Biochemist: The target is a bacterial shikimate kinase, which phosphorylates shikimate on the route to aromatic amino acids.

Its sequence is: MERLVLIGVMCSGKSTVGRLAAERLDWDFVDFDDAIEHDHNQRIADIFRDHGESHFRGLEAKMTAKMAGSRDVVLAPGGGWVTQPALVDQLRPGGLIVWLRVQAEAALERHLRQATVERPLLATDDPLGVVHSVLSERRPLYEVADAVIETDSLTPDEVAAEIVRLMRQHDS

The starting binder is a nanobody: QVQLVESGGGLVQVGGSLRLSCVVSGSDFILLLMGWYRQAPGKRREMVADIRTTGSTKYAGSVKGRFTISRDNAKKTSYLQMNNVKPEDTGVYYCRLNQGEDYWGQGTQVTVSS

Predicted starting complex, target first:
Amino acid sequence: MERLVLIGVMCSGKSTVGRLAAERLDWDFVDFDDAIEHDHNQRIADIFRDHGESHFRGLEAKMTAKMAGSRDVVLAPGGGWVTQPALVDQLRPGGLIVWLRVQAEAALERHLRQATVERPLLATDDPLGVVHSVLSERRPLYEVADAVIETDSLTPDEVAAEIVRLMRQHDS
Amino acid sequence: QVQLVESGGGLVQVGGSLRLSCVVSGSDFILLLMGWYRQAPGKRREMVADIRTTGSTKYAGSVKGRFTISRDNAKKTSYLQMNNVKPEDTGVYYCRLNQGEDYWGQGTQVTVSS
């Protein structure tokens, strides 16, 4: 395996876990949302507001194409990336796709602790209801993963260690 | 086209210091593994240092403790700080970028004089 792709709903820990896994593997780490924000000098929320969701999905497709030839890298696409199945197919060859599964309550709790991170879908009267809806809607899409890790009772470092274990078992 | 341009090479006295720079152009996205290699006359090109997006670094044993690699992602630049240089550090220094494919600069000469 020369690539690791972490998928999951918002606040499933993809960025934190992905960075820790990359350090353990001596690989690079790329958070798609951070890279898109950096390249466009705009926050994701502002991209949605100014250009729309469809435009943002196009930016995800461009990032995916760039990363399709990469190796020795951990990739963390945004939670909605899996709504574009063709992008999943682009990263699967030579890669391991891992679903970081989290319960809706834990995801919301993590979101609320990350007060400086804006997530447009959660700016509502009923954020827990939104997380449940997103999980229910996207769960079948996340099932494209090669492996699943239940993260609710694990620390980020424990999740990263399990990912590395899976990677090494898959290589043998 | 991805291009790598080294600068900062030249003549330096034994025990002195020199800073090499490599600017990457022609990439629209974040750069992955960046590194420096060197080649002395009649020798194979050898790794000197590399640096990951995470900040993790590796060094050849012969330069560890004397050379420091760093990167500035906003400027798409890597740096090699060469301290306490020795005659065996003489050679052509090449910038490397690995994005799944390897990209190389044209090299910059470093000459250590006694």

Where does it sit?

Structural biologist: Along a target strand running from Asp28 to Val30, with the loops around Asp26 and Arg71 and the helices carrying Asp39 and Lys66. Numbering is sequential along each chain, rather than by an antibody scheme. Every structure and outcome here is a computational prediction, with no assay behind it.

Biochemist: What does the binder mutation N98E do in CDR3, where Asn98 only grazes target Arg71?

Structural biologist: It is predicted to be neutral, so the starting design remains the parent. Glu98 makes no lasting contact, even though its charge could complement the arginine.

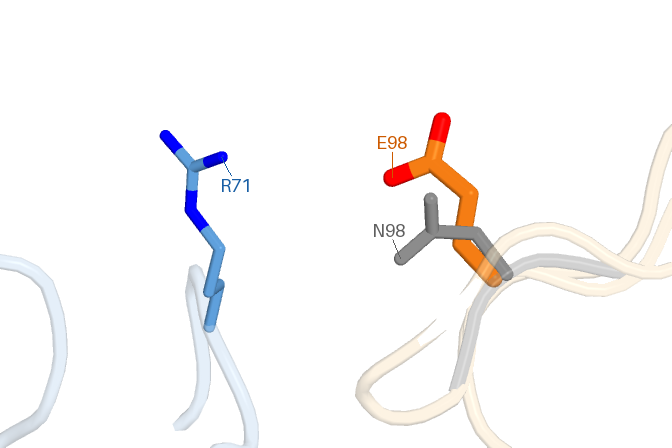
N98E near target Arg71, with the old side chain gray, the new one orange and target residues blue. Here and below, any dashes link polar atoms that lie close in one sampled model; the text goes by what most predictions agree on, which may be fewer bonds.

Biochemist: What about R52K/S56F in CDR2? Arg52 lies against target Asp26, Trp27 and Asp28, forming salt bridges with both aspartates and a hydrogen bond to the Asp26 backbone. Ser56 just brushes Asp26.

Structural biologist: That is a large predicted loss, and no reliable binding pose emerges. Lysine keeps the charge but may not reproduce arginine's spread of hydrogen bonds, though the bulky Phe56 could also be responsible.

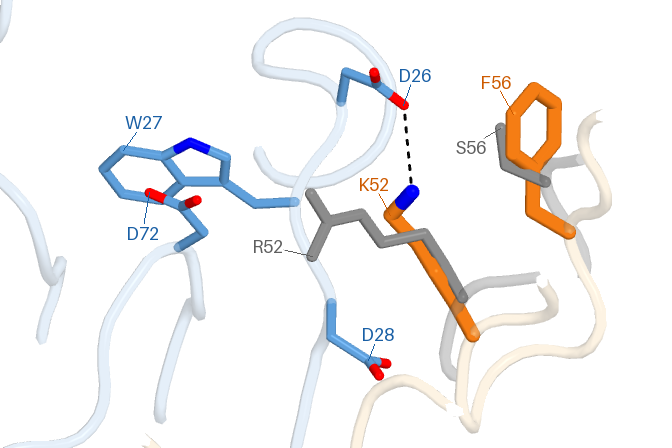
R52K/S56F with target Asp26, Trp27, Asp28 and Asp72.

Biochemist: In CDR1, Ser27 has no steady contact with the target. How does S27W fare?

Structural biologist: It is expected to enhance affinity and becomes the parent. The binder's Trp27 packs against target Lys66, probably because the broad indole can cover the lysine's hydrocarbon stretch where serine cannot reach.

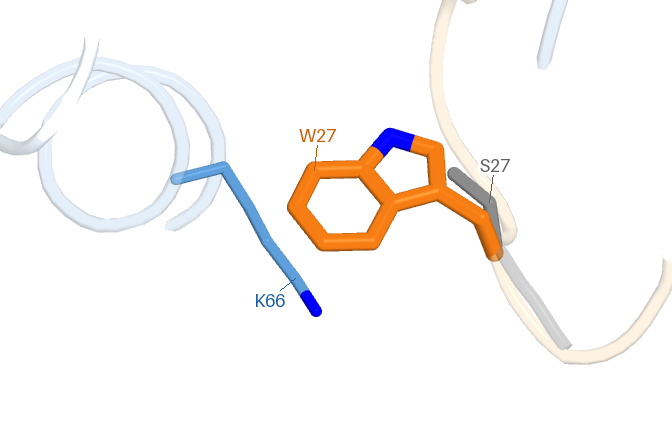
S27W beside target Lys66.

Biochemist: And R52Q alone, at the arginine that bridges target Asp26 and Asp28?

Structural biologist: Expected affinity drops sharply, and the binder's placement becomes uncertain. Glutamine can donate hydrogen bonds but is shorter and uncharged, so this acidic patch appears to need more than polarity.

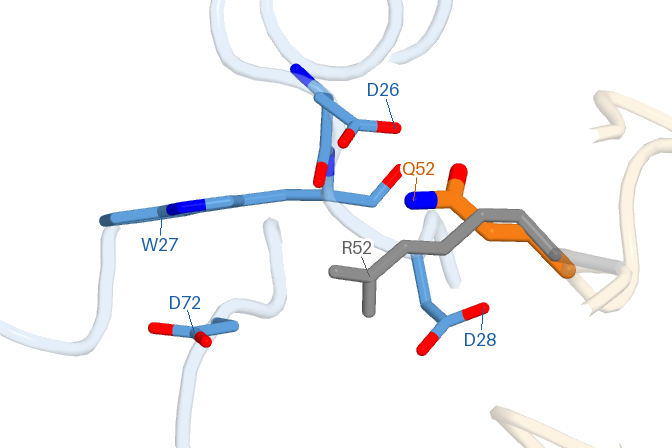
R52Q laid onto the parent's pose, with target Asp26, Trp27, Asp28 and Asp72.

Biochemist: Binder Asn98 has no persistent target contact in this parent. What happens with N98Y?

Structural biologist: The prediction is essentially unchanged, and the parent stays. Tyr98 only skims target Arg71, while binder Leu32 picks up packing on target Val73. Position 98 seems too peripheral for either replacement to matter.

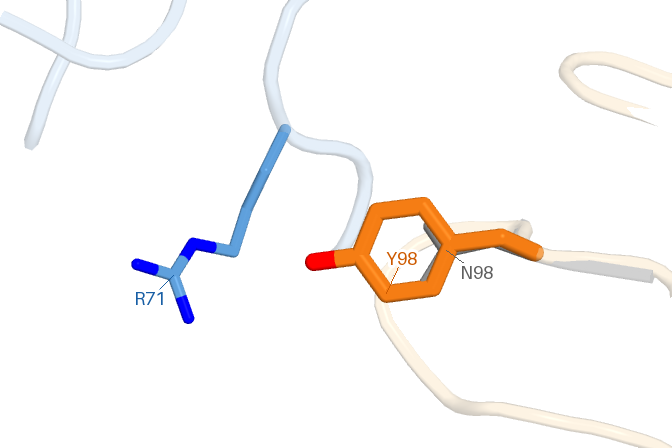
N98Y near target Arg71.

Biochemist: Ile30 in CDR1 packs against target Val30. What comes of I30G?

Structural biologist: A predicted gain, which is carried forward. Gly30 itself only brushes target Ala35 and Met67, but the binder's Phe29 now packs on target Ile36 and makes a backbone hydrogen bond to Asp39. Losing the side chain, or gaining glycine's flexibility, probably lets the loop settle against that helix, even though binder Asp28 ends up near the like-charged Asp39.

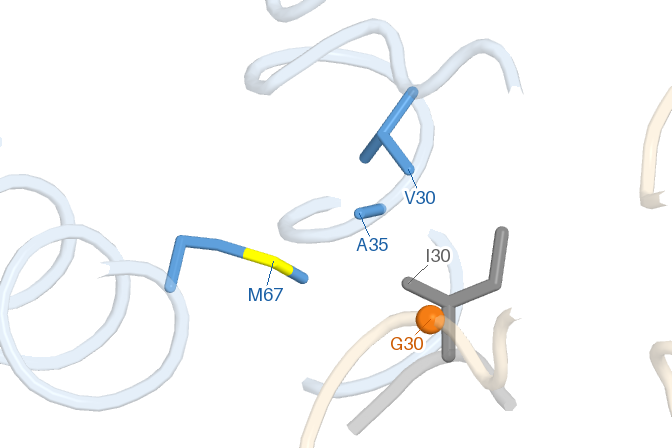
I30G with target Val30, Ala35 and Met67.

Biochemist: Leu33, also in CDR1, hydrogen-bonds through its backbone to target Asp28. How about L33V?

Structural biologist: It is predicted to be strongly deleterious, leaving no dependable pose. Valine has the same backbone groups, so the contact doesn't explain this. Leucine may support the local shape of the binder.

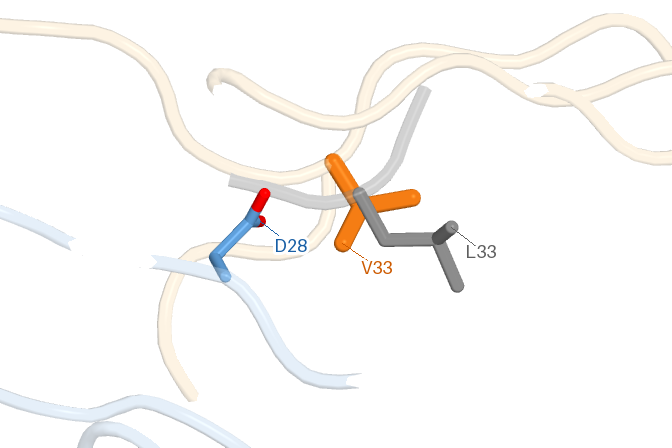
L33V beside target Asp28.

Biochemist: Take F29M/K58R. Binder Phe29 nestles among target Ala35, Ile36, Asp39, Lys62, Met63 and Lys66, while Lys58 in CDR2 forms a salt bridge with target Asp26.

Structural biologist: The pair is expected to reduce affinity greatly, and the complex is no longer modelled with confidence. Flexible methionine may fill the space between the helices less well than a rigid ring, but its effect can't be separated from that of Arg58.

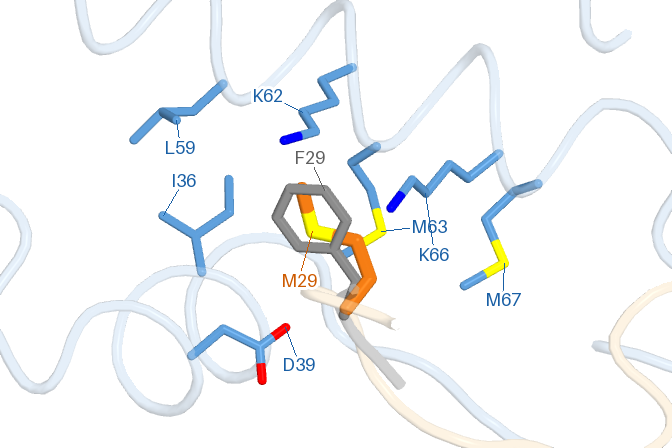
F29M with target Ile36, Asp39, Leu59, Lys62, Met63, Lys66 and Met67.

Biochemist: The binder's own Asp28, in CDR1, pairs with target Lys62 but sits close to the negative Asp39. What does D28V do?

Structural biologist: It brings a large predicted loss. Val28 makes a backbone hydrogen bond to Asp39, and binder Arg52 gains a salt bridge to target Asp72, but the Lys62 pairing disappears and binder Trp27 comes off Lys66. A branched, nonpolar residue may suit this charged spot poorly and disturb the neighboring tryptophan.

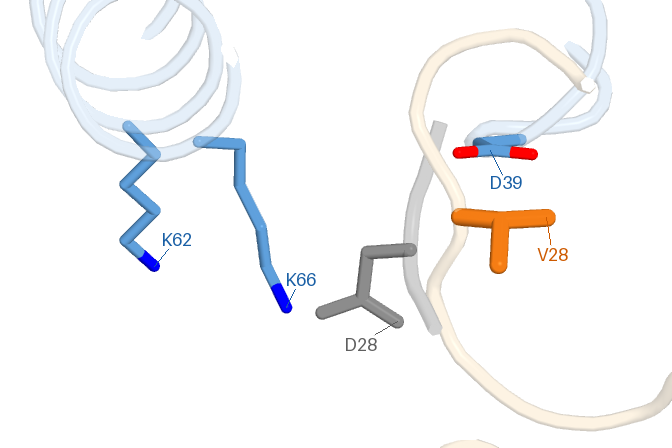
D28V with target Asp39, Lys62 and Lys66.

Biochemist: Then D28E/T53N? Binder Asp28 again starts between target Lys62 and Asp39. Thr53 in CDR2 packs on target Asp28, hydrogen-bonds to it through side chain and backbone, and also bonds to the backbone of target Phe29.

Structural biologist: This variant is predicted to be beneficial and becomes the parent. Glu28 keeps the Lys62 salt bridge and packs against both Lys62 and Asp39. Asn53 retains the packing and the backbone-mediated bonds along the strand. Binder Arg52 trades its Asp26 salt bridge for one with Asp72, and framework Ala74 gains a backbone hydrogen bond to target His38, while some packing by binder Phe29 and Thr54 is lost. The binder seems to reseat slightly, though this variant alone can't show which mutation is responsible.

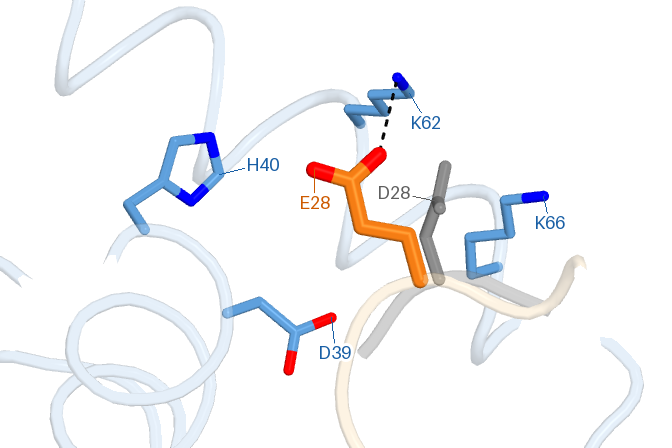
D28E with target Asp39, His40, Lys62 and Lys66.

Biochemist: What about L33R, at the binder leucine whose backbone bonds to target Asp28?

Structural biologist: Predicted affinity falls steeply. Arg33 preserves that bond but adds no salt bridge, binder Arg52 stops packing on target Asp26, and the Ala74 bond to His38 goes. As with valine, replacing the leucine may upset how the surrounding binder residues are presented.

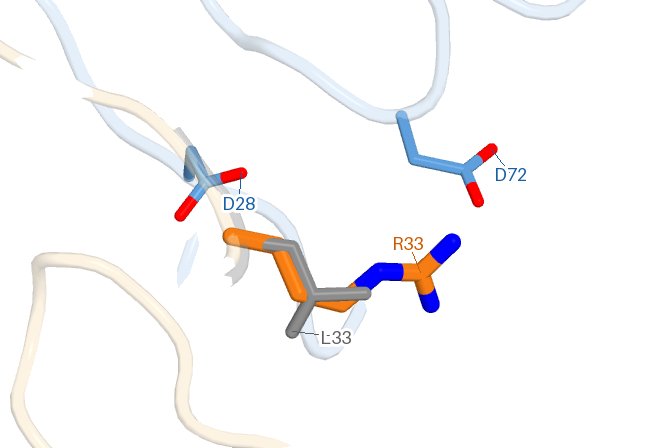
L33R with target Asp28 and Asp72.

Biochemist: Binder Asn53 lies along the target strand, bonding with Asp28 and Phe29. How does N53W turn out?

Structural biologist: It is a severe predicted loss, with no convincing docked arrangement. Threonine and asparagine are both small and polar, and an indole is probably too large to permit the close approach those hydrogen bonds need.

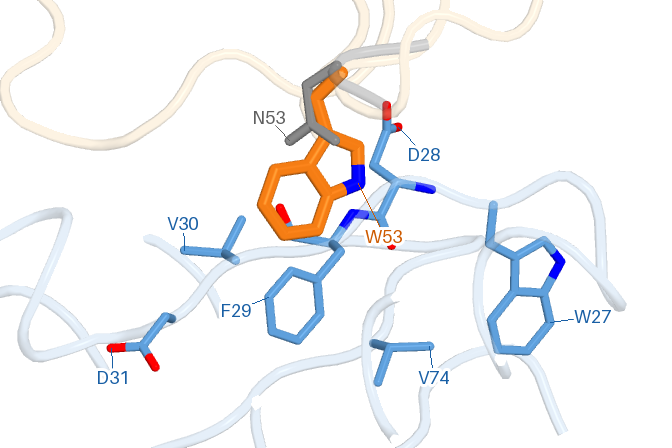
N53W laid onto the parent's pose, with target Trp27, Asp28, Phe29, Val30, Asp31 and Val74.

Biochemist: And F29E/L33W? Binder Phe29 packs between the target's helices with its backbone bonded to Asp39, and Leu33 has its backbone bond to target Asp28.

Structural biologist: Together they are predicted to be highly deleterious, and the pose is unresolved. Glutamate would put a charge against target Ile36 and Met63, while tryptophan alters a position already sensitive to substitution. Either could be enough.

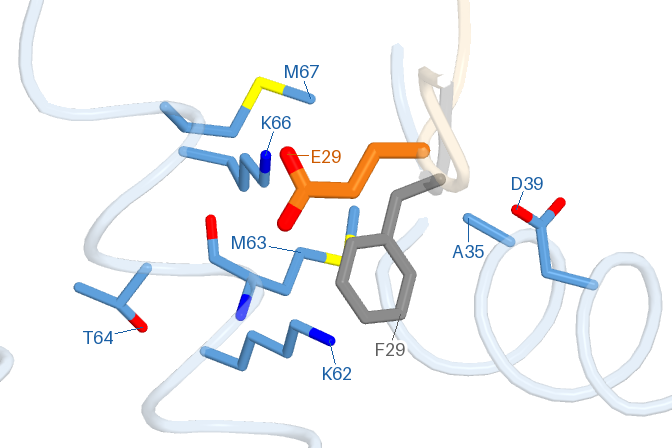
F29E laid onto the parent's pose, with target Ala35, Asp39, Lys62, Met63, Lys66 and Met67.

Biochemist: Consider L32V/R52S. Leu32 in CDR1 rests on target Asp28 and Val73. Arg52 lies across target Asp26 and Trp27 and forms salt bridges with Asp28 and Asp72.

Structural biologist: Affinity is expected to be much reduced, and the binder finds no well-defined position. Serine lacks arginine's reach and charge, which fits the result with glutamine, but the shorter Val32 may contribute too.

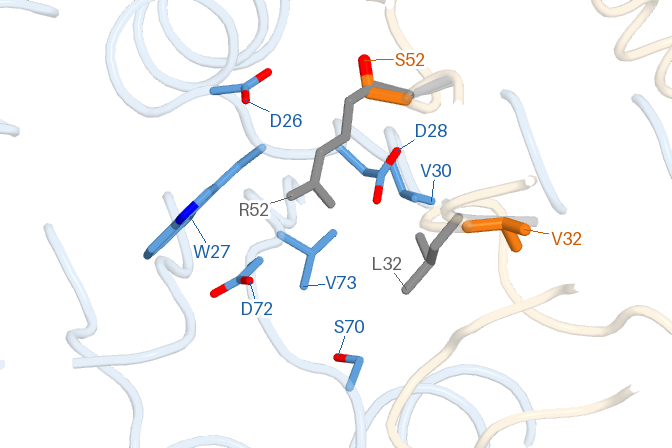
L32V/R52S laid onto the parent's pose, with target Asp26, Trp27, Asp28, Val30, Asp72 and Val73.

Biochemist: Binder Glu28 packs on target Asp39 and Lys62 and forms a salt bridge with the lysine. What does E28D do?

Structural biologist: It is predicted to be neutral, so Glu28 is retained. The aspartate sits near Asp39 without the Lys62 salt bridge, while binder Phe29 regains packing on Asp39. That bridge therefore seems dispensable. Since this undoes half of D28E/T53N at little cost, Asn53 probably supplies most of that pair's gain.

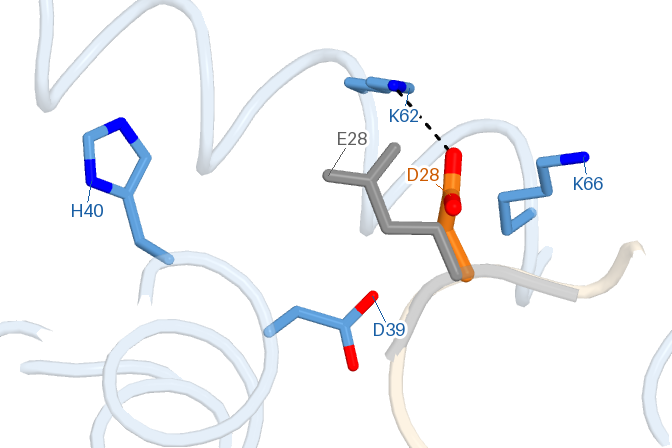
E28D with target Asp39, His40, Lys62 and Lys66.

Biochemist: Which design comes out best overall?

Structural biologist: The one carrying S27W/D28E/I30G/T53N. It has a confidently modelled interface and a large predicted gain over the start.

Its sequence is: QVQLVESGGGLVQVGGSLRLSCVVSGWEFGLLLMGWYRQAPGKRREMVADIRNTGSTKYAGSVKGRFTISRDNAKKTSYLQMNNVKPEDTGVYYCRLNQGEDYWGQGTQVTVSS

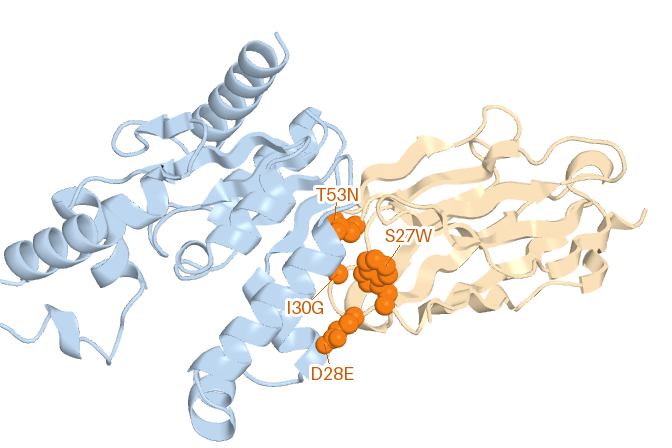
The final complex, with the target pale blue, the binder pale orange and side chains that differ from the start as orange spheres.

Biochemist: So what does this target want from a binder?

Structural biologist: Against the helices, the predictions favor a CDR1 with a large aromatic at 27 to cover target Lys66, either acidic residue at 28, and glycine at 30. That glycine appears to help binder Phe29 settle between the helices. The phenylalanine looks worth keeping, although it is only ever replaced alongside another residue.

Along the strand and its acidic surroundings, they favor arginine at binder position 52, a small polar residue at 53, probably best asparagine, and leucine at 33. Binder Leu32, Lys58 and the Gly100 backbone add supporting contacts with target Val73, Asp26 and Arg71, respectively, while position 98 offers little. The changes to avoid are removing Arg52, putting bulk at 53, placing valine at 28 and replacing Leu33, even conservatively.